The target is an excisionase from Vibrionaceae.

Target sequence: MELLTLPANKWVGSNIVTATFGLTEEALNNYRQKVWQQGKHYLKIGTSGEASLRKAKIVYNIAEINTWIESYPQQ

Starting nanobody binder, numbered sequentially along the chain: QVQLVESGGGLVQPGGSLRLSCAASRSLSRFLLMGWYRQAPGKERESVASHLSNGETRYADSVKGRFTISRDNAKNTVYLQMNSLKPEDTAVYYCTTLDKETLERSWGQGTQVTVSS

The two are predicted to dock like this:
Amino acid sequence: MELLTLPANKWVGSNIVTATFGLTEEALNNYRQKVWQQGKHYLKIGTSGEASLRKAKIVYNIAEINTWIESYPQQ
Amino acid sequence: QVQLVESGGGLVQPGGSLRLSCAASRSLSRFLLMGWYRQAPGKERESVASHLSNGETRYADSVKGRFTISRDNAKNTVYLQMNSLKPEDTAVYYCTTLDKETLERSWGQGTQVTVSS
Repeated sequence: MELLTLPANKWVGSNIVTATFGLTEEALNNYRQKVWQQGKHYLKIGTSGEASLRKAKIVYNIAEINTWIESYPQQ
Repeated sequence: QVQLVESGGGLVQPGGSLRLSCAASRSLSRFLLMGWYRQAPGKERESVASHLSNGETRYADSVKGRFTISRDNAKNTVYLQMNSLKPEDTAVYYCTTLDKETLERSWGQGTQVTVSS
């Protein structure tokens, strides 16, 4: 299923990324650990009253992900 | 390992059309990107069109409005419809994919497109 292009610089939850790219949460975790940069492709944000990174929400920048997909690997 | 087989290249007059096909040995759902690059003699290989897994398509400025990338998931095939062809479109066209799981990029062997009167 194809979805509409999201606006540039918009940060979205993992459910949007998995649905639009056809990815699993495991794949997103793998990309974060091995190839994506916090602050660029994703951010970990805390919720009020939750200070642990285990409870942090992760949001993603679709525009930066698309740029990464286009350029990877540039070898 | 993914195998990609291009077809549909050939000789065509300026203003003509060709449709390139790229059959993949795996389901297209496995790829973050399916795309077309081209390389003319004496030039660097350049991106022509990309179809990202989120449904976005991207095109080089030189082909916008003339080329259309599409796919048929049932046939594991990606297409490049090339209209209003110009001599400067003459090149070897390569199909490429990026795997979601391994992040391995694969390339086809290429198909020649020649636009000449």

All structures and binding effects here are predicted by computer, not measured.

## Mutant 1

Q: Would p.Arg58Lys make the starting binder better?

A: Probably, yes. Both side chains, in the binder's CDR2 loop, rest against target Glu70, so contacts do not explain the gain. This becomes the best design so far, which always serves as the next mutant's parent and comparison.

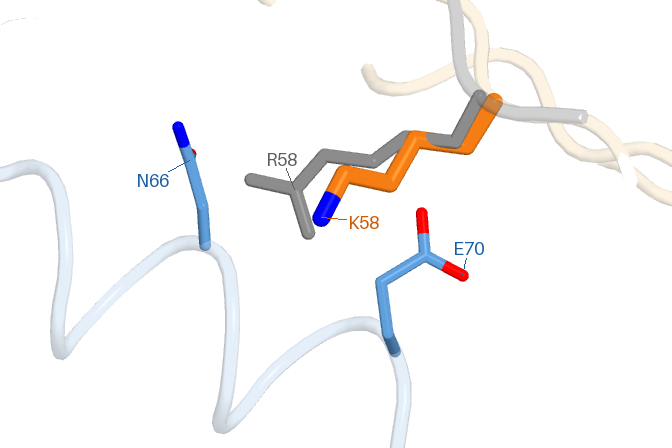
p.Arg58Lys near target Asn66 and Glu70, with the old side chain gray, the new orange and target residues blue. Throughout, dashed lines are the polar contacts of just the one model drawn; some don't hold up in repeat predictions, and the text doesn't count them.

## Mutant 2

Q: Do p.Ser53Gly, p.Leu103Ile and p.Arg105Pro together weaken the interaction?

A: Yes, severely, by prediction. In the parent, Ser53 (CDR2) and Arg105 (CDR3) hydrogen-bond to the target backbone at Phe21 and Tyr72 respectively, while Leu103 (CDR3) lies against target Tyr31, Val35, Trp68 and Tyr72. Glycine and proline cannot supply those bonds, but the mutant has no reliable placement, and no single substitution can be blamed.

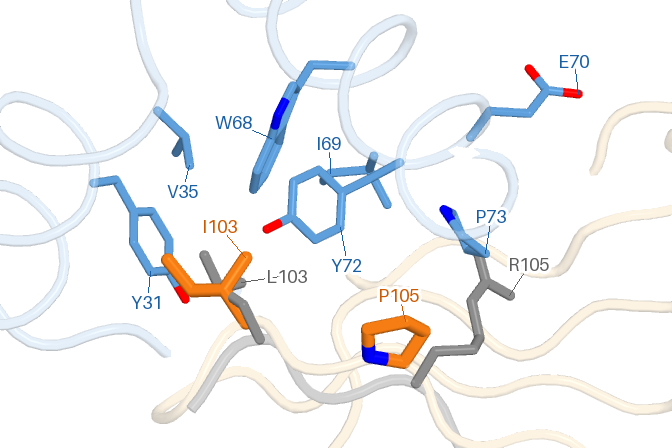
p.Leu103Ile and p.Arg105Pro near target Tyr31, Val35, Trp68, Tyr72 and Pro73.

## Mutant 3

Q: May I ask whether p.Leu32Ala is bad news for binding?

A: Yes, very bad news in the model. Leu32, in CDR1, nestles among target Leu23, Tyr31, Trp68 and Ile69. With alanine, no convincing complex emerges, probably because a methyl group cannot fill this hydrophobic patch.

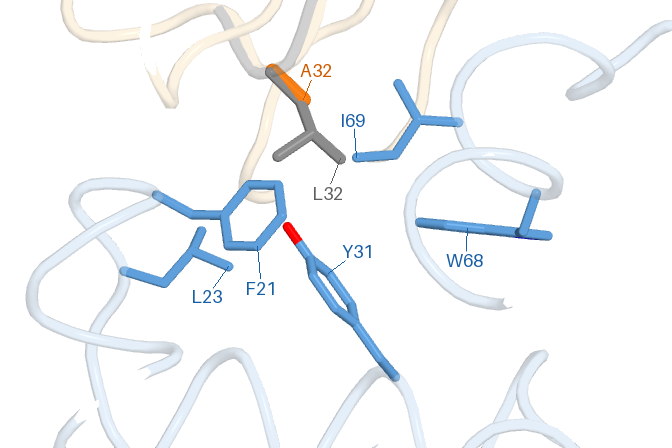
p.Leu32Ala, laid onto the earlier design's pose, near target Leu23, Tyr31, Trp68 and Ile69.

## Mutant 4

Q: Is the mutant with p.Leu33Ala and p.Ser53Gly a weaker or stronger partner?

A: Much weaker, the prediction says. Leu33, in CDR1, covers target Ile69 and Glu70, whereas alanine only grazes Ile69. Gly53 loses serine's bond to target Phe21 and just brushes Thr20. Either loss could matter.

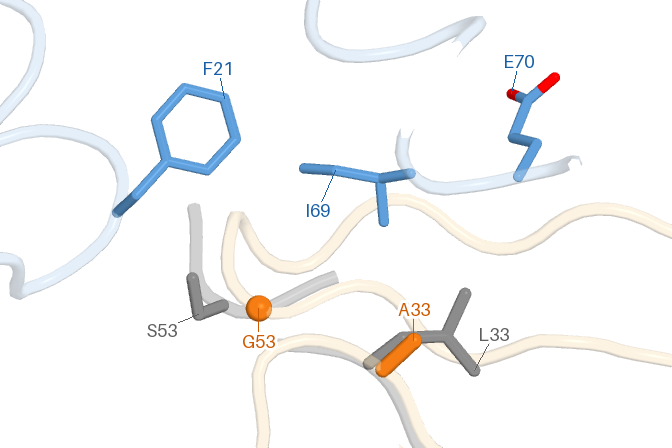
p.Ser53Gly and p.Leu33Ala near target Phe21, Ile69 and Glu70.

## Mutant 5

Q: Judge p.Leu52Ser: does binding drop?

A: Yes, predicted binding drops sharply. Leu52, in CDR2, leans on the target helix at Asn66, Ile69 and Glu70. Serine leaves the binder's position uncertain, presumably being too small and polar to cover that surface.

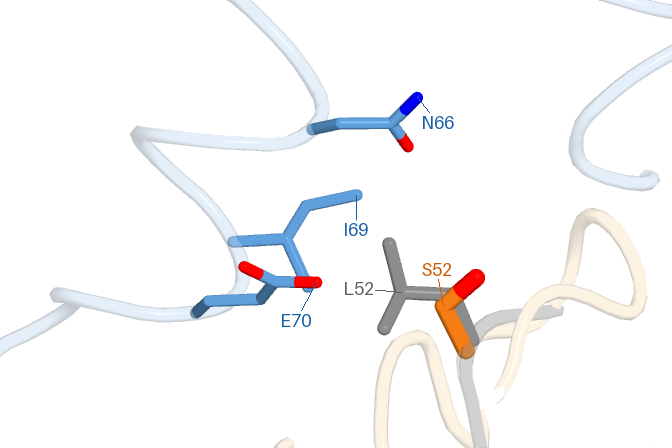
p.Leu52Ser near target Asn66, Ile69 and Glu70.

## Mutant 6

Q: Does the mutant with p.Ser53Glu and p.Glu56Ser bind less well than the best design so far?

A: Yes, far less well, as modelled, and without a trustworthy pose. Ser53 bonds to target Phe21's backbone, and Glu56, also in CDR2, to target Asn66. Glutamate normally cannot donate to a backbone carbonyl, and serine may fall short of Asn66; the two effects are not separated.

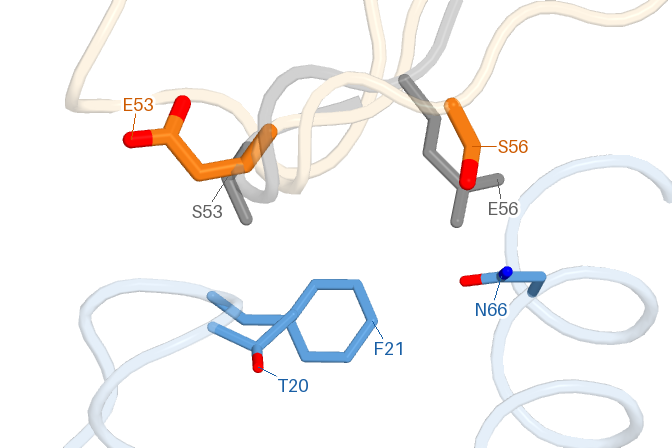
p.Ser53Glu and p.Glu56Ser near target Thr20, Phe21 and Asn66.

## Mutant 7

Q: Would p.Ser50Phe with p.Leu103Asn make the binder better?

A: Probably not; it looks far worse, with no dependable docking. A bulky ring replaces CDR2's Ser50, which only skims target Glu70 here, and a polar amide replaces the leucine on the target's hydrophobic patch around Trp68. Either might be responsible.

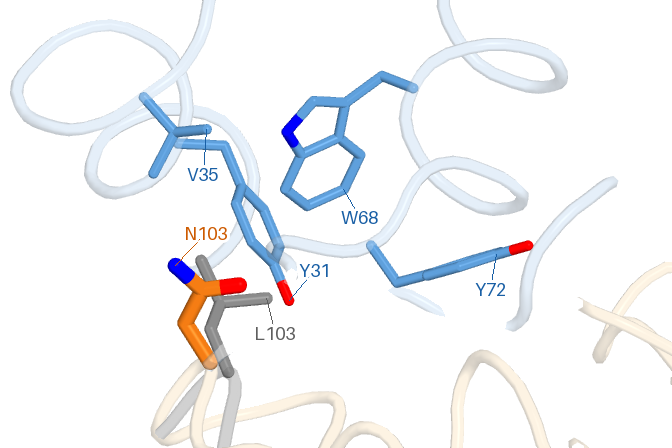
p.Leu103Asn near target Tyr31, Val35, Trp68 and Tyr72.

## Mutant 8

Q: Does p.Leu103Phe weaken the interaction?

A: Yes, the predicted interaction weakens greatly. Leucine fits against target Tyr31, Val35, Trp68 and Tyr72, while phenylalanine yields no settled arrangement. Both are hydrophobic, so size and shape seem to matter too.

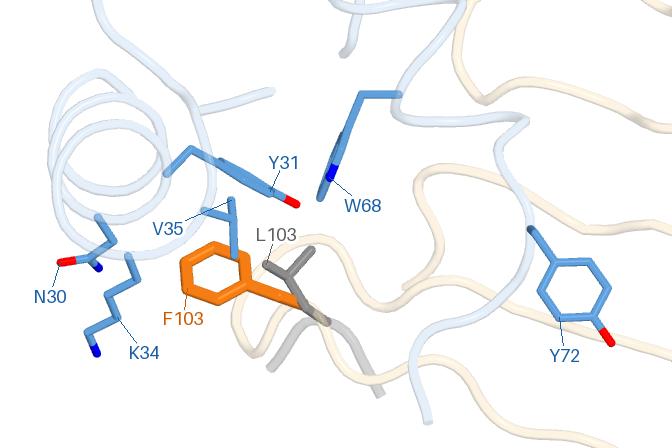
p.Leu103Phe near target Tyr31, Val35, Trp68 and Tyr72.

## Mutant 9

Q: Are p.Lys58Asn and p.Glu101Asp, taken together, bad news for binding?

A: No, the prediction is very good news. Where Lys58 simply rests against target Glu70, asparagine hydrogen-bonds to it. Position 101, in CDR3, hardly reaches target Tyr31 with either acid. The new bond is a plausible cause, though neither substitution is tested alone. Both enter the best design so far.

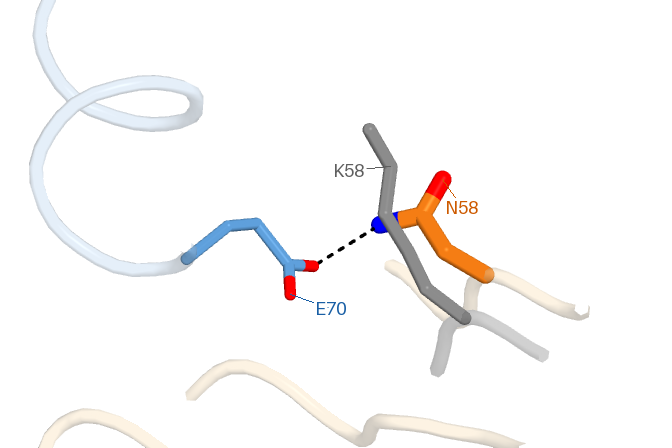
p.Lys58Asn beside target Glu70.

## Mutant 10

Q: Is the p.Leu52Phe mutant a weaker or stronger partner?

A: Much weaker, it appears from the model. Phenylalanine keeps leucine's contacts with target Asn66 and Ile69 and adds Glu70, which binder Ser50 now also presses against. These added contacts do not explain the loss; perhaps the ring fits poorly among its present neighbours.

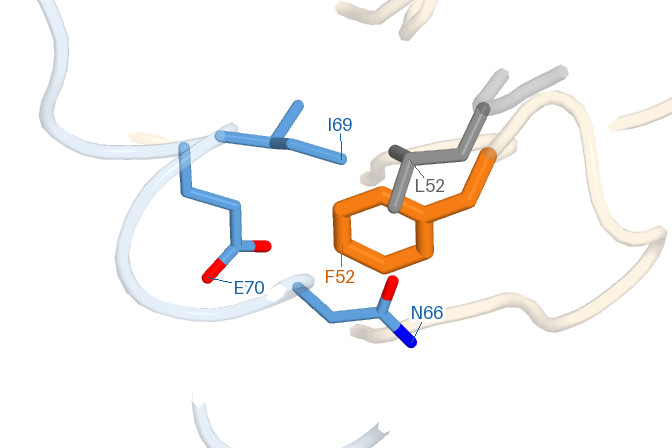
p.Leu52Phe near target Asn66, Ile69 and Glu70.

## Mutant 11

Q: Judge p.Leu33Ile: does binding drop?

A: Yes, computed binding falls steeply. Isoleucine still touches target Ile69 and Glu70, but other binder contacts shift: Leu98 loses Ile69, Leu52 gains Glu70, and Asn54 bonds to target Asn66. Branching nearer the backbone may disturb the surrounding packing.

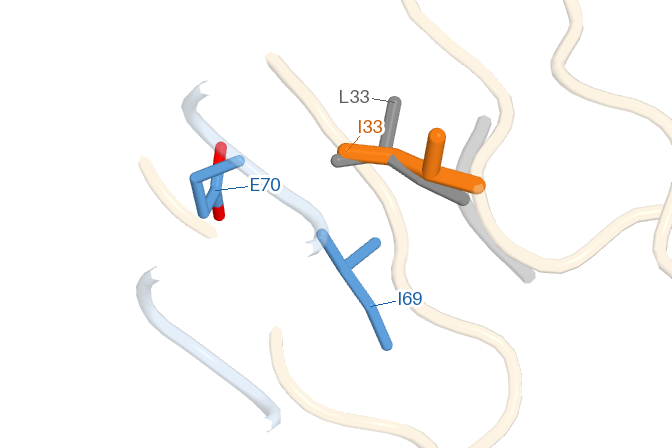
p.Leu33Ile near target Ile69 and Glu70.

## Mutant 12

Q: Does the p.Ser50Thr mutant bind less well than the best design so far?

A: No, it is expected to bind about as well. Serine's hydroxyl hydrogen-bonds to target Glu70 in this parent, and threonine's does likewise. Extra packing on Glu70 brings no evident benefit, so Ser50 stays.

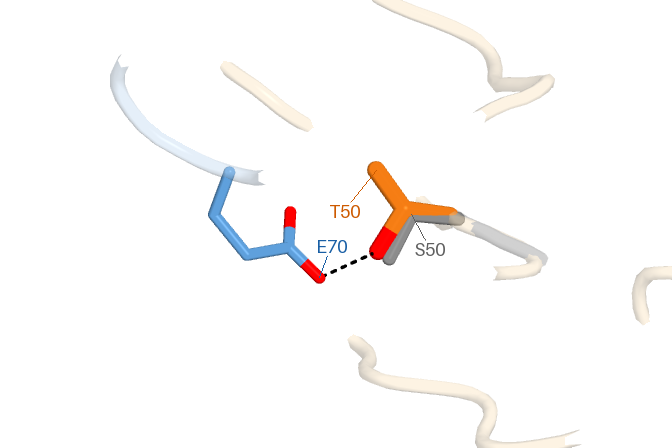
p.Ser50Thr beside target Glu70.

## Mutant 13

Q: Would p.Leu28Phe with p.Asn58Arg make the binder better?

A: Probably not; it looks much worse. Position 28, in CDR1, has no lasting target contact either way. Arg58 trades asparagine's hydrogen bond for a salt bridge with target Glu70 and packs against Asn66. That sounds favorable, so contacts leave the loss unexplained.

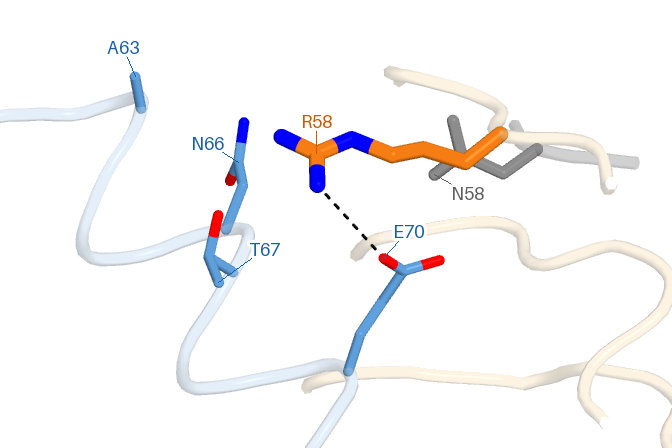
p.Asn58Arg near target Ala63, Asn66, Thr67 and Glu70.

## Mutant 14

Q: Does p.Ser50Asp weaken the interaction?

A: Yes, markedly, according to the prediction. A hydroxyl bonded to target Glu70 gives way to a negative charge close to that negative side chain. Repulsion likely outweighs the new packing of binder Asn58 on Glu70.

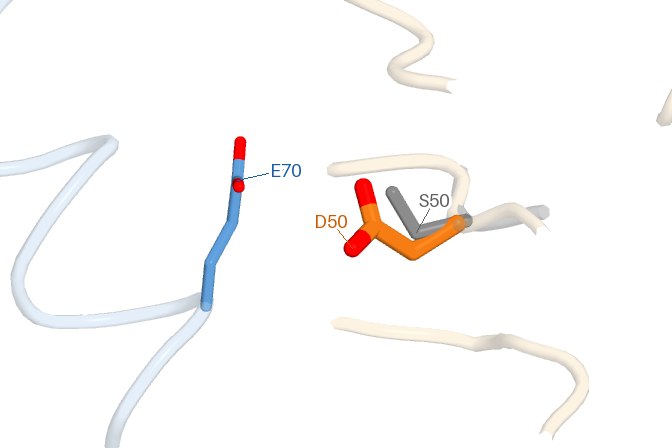
p.Ser50Asp beside target Glu70.

## Mutant 15

Q: Might I ask whether p.Ser53Asn is bad news for binding?

A: Yes, the model says it is. Asparagine keeps serine's packing and backbone bond at target Phe21. However, binder Lys100 loses its own bond there and Leu32 loses target Tyr31, although Leu52 gains Glu70. The larger side chain may nudge the other loops aside.

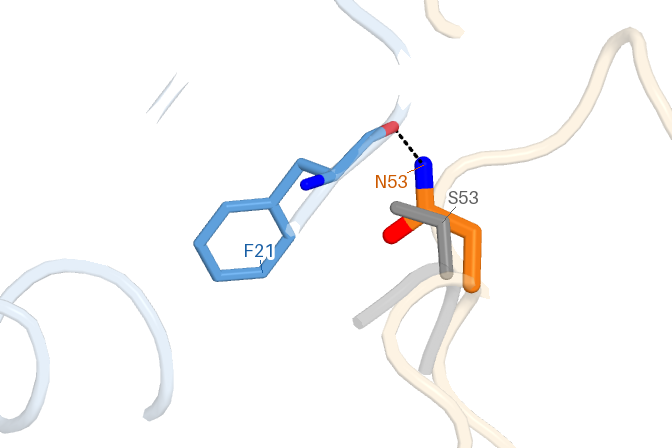
p.Ser53Asn beside target Phe21.

## Mutant 16

Q: Is the mutant with p.Leu33Gly, p.Leu52Phe and p.Asn58Arg a weaker or stronger partner?

A: Stronger, by prediction, and all three are kept. Gly33 gives up leucine's packing, scarcely meeting target Ile69, while Phe52 spans target Asn66, Ile69 and Glu70. Arg58 replaces asparagine's bond with a salt bridge to Glu70, packs on Asn66, and hydrogen-bonds to target Thr67 and the Ala63 backbone.

Elsewhere, binder Ser47 gains a bond to Glu70 and Leu98 reaches target Trp68, while Ser53 loses Phe21 and Leu103 loses Tyr72. Phe52 and Arg58 each appeared in a much poorer mutant, so context evidently matters. Glycine may make room for the ring, but no mutant isolates this.

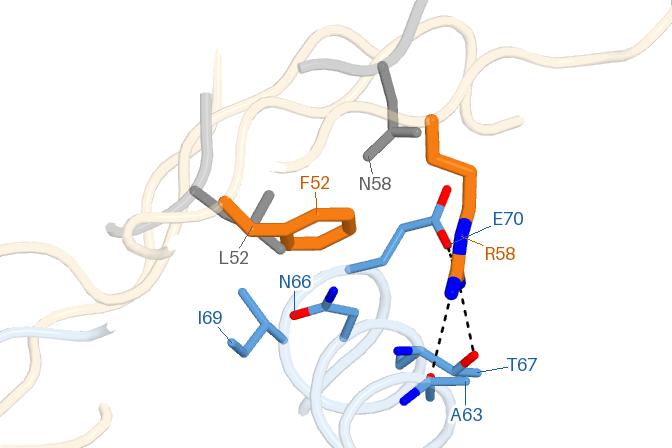
p.Leu52Phe and p.Asn58Arg near target Ala63, Asn66, Thr67, Ile69 and Glu70.

## What the target wants

Mutant 16 is the best overall, with a confidently modelled interface and far better predicted binding than the start. With Arg58 restored, its net substitutions are p.Leu33Gly, p.Leu52Phe and p.Glu101Asp.

Its sequence: QVQLVESGGGLVQPGGSLRLSCAASRSLSRFLGMGWYRQAPGKERESVASHFSNGETRYADSVKGRFTISRDNAKNTVYLQMNSLKPEDTAVYYCTTLDKDTLERSWGQGTQVTVSS

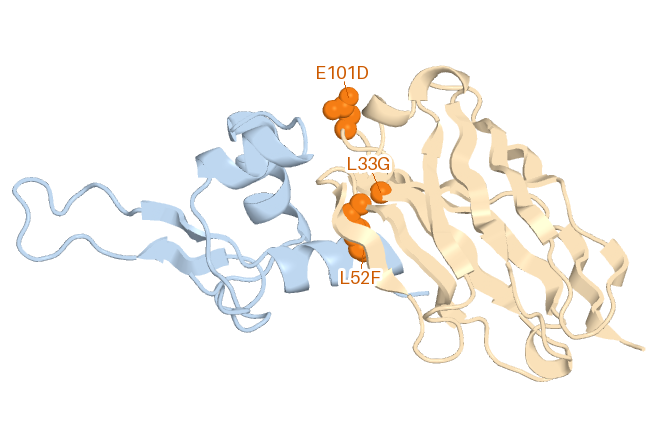
The whole complex, with the target pale blue, the binder pale orange and side chains differing from the start as orange spheres.

The predictions favor leucine at binder positions 32 and 103, joined by Leu98, on the target's hydrophobic surface around Tyr31, Trp68 and Ile69. Position 52 suits a sizeable hydrophobic side chain: leucine alongside Leu33, or phenylalanine alongside Gly33 and Arg58.

Around target Glu70, they favor hydrogen-bond donors: binder Ser47 and Tyr37 from the framework, serine or threonine at 50, and asparagine or arginine at 58, depending on context. Binder Glu56 bonds to target Asn66, while the long, basic Lys100 and Arg105 grip the target backbone around Phe21 and Tyr72 respectively, though none of these three is tested alone.

The predictions discourage alanine at binder position 32, isoleucine at 33, an acid at 50, serine or an unaccompanied phenylalanine at 52, asparagine at 53, and phenylalanine at 103.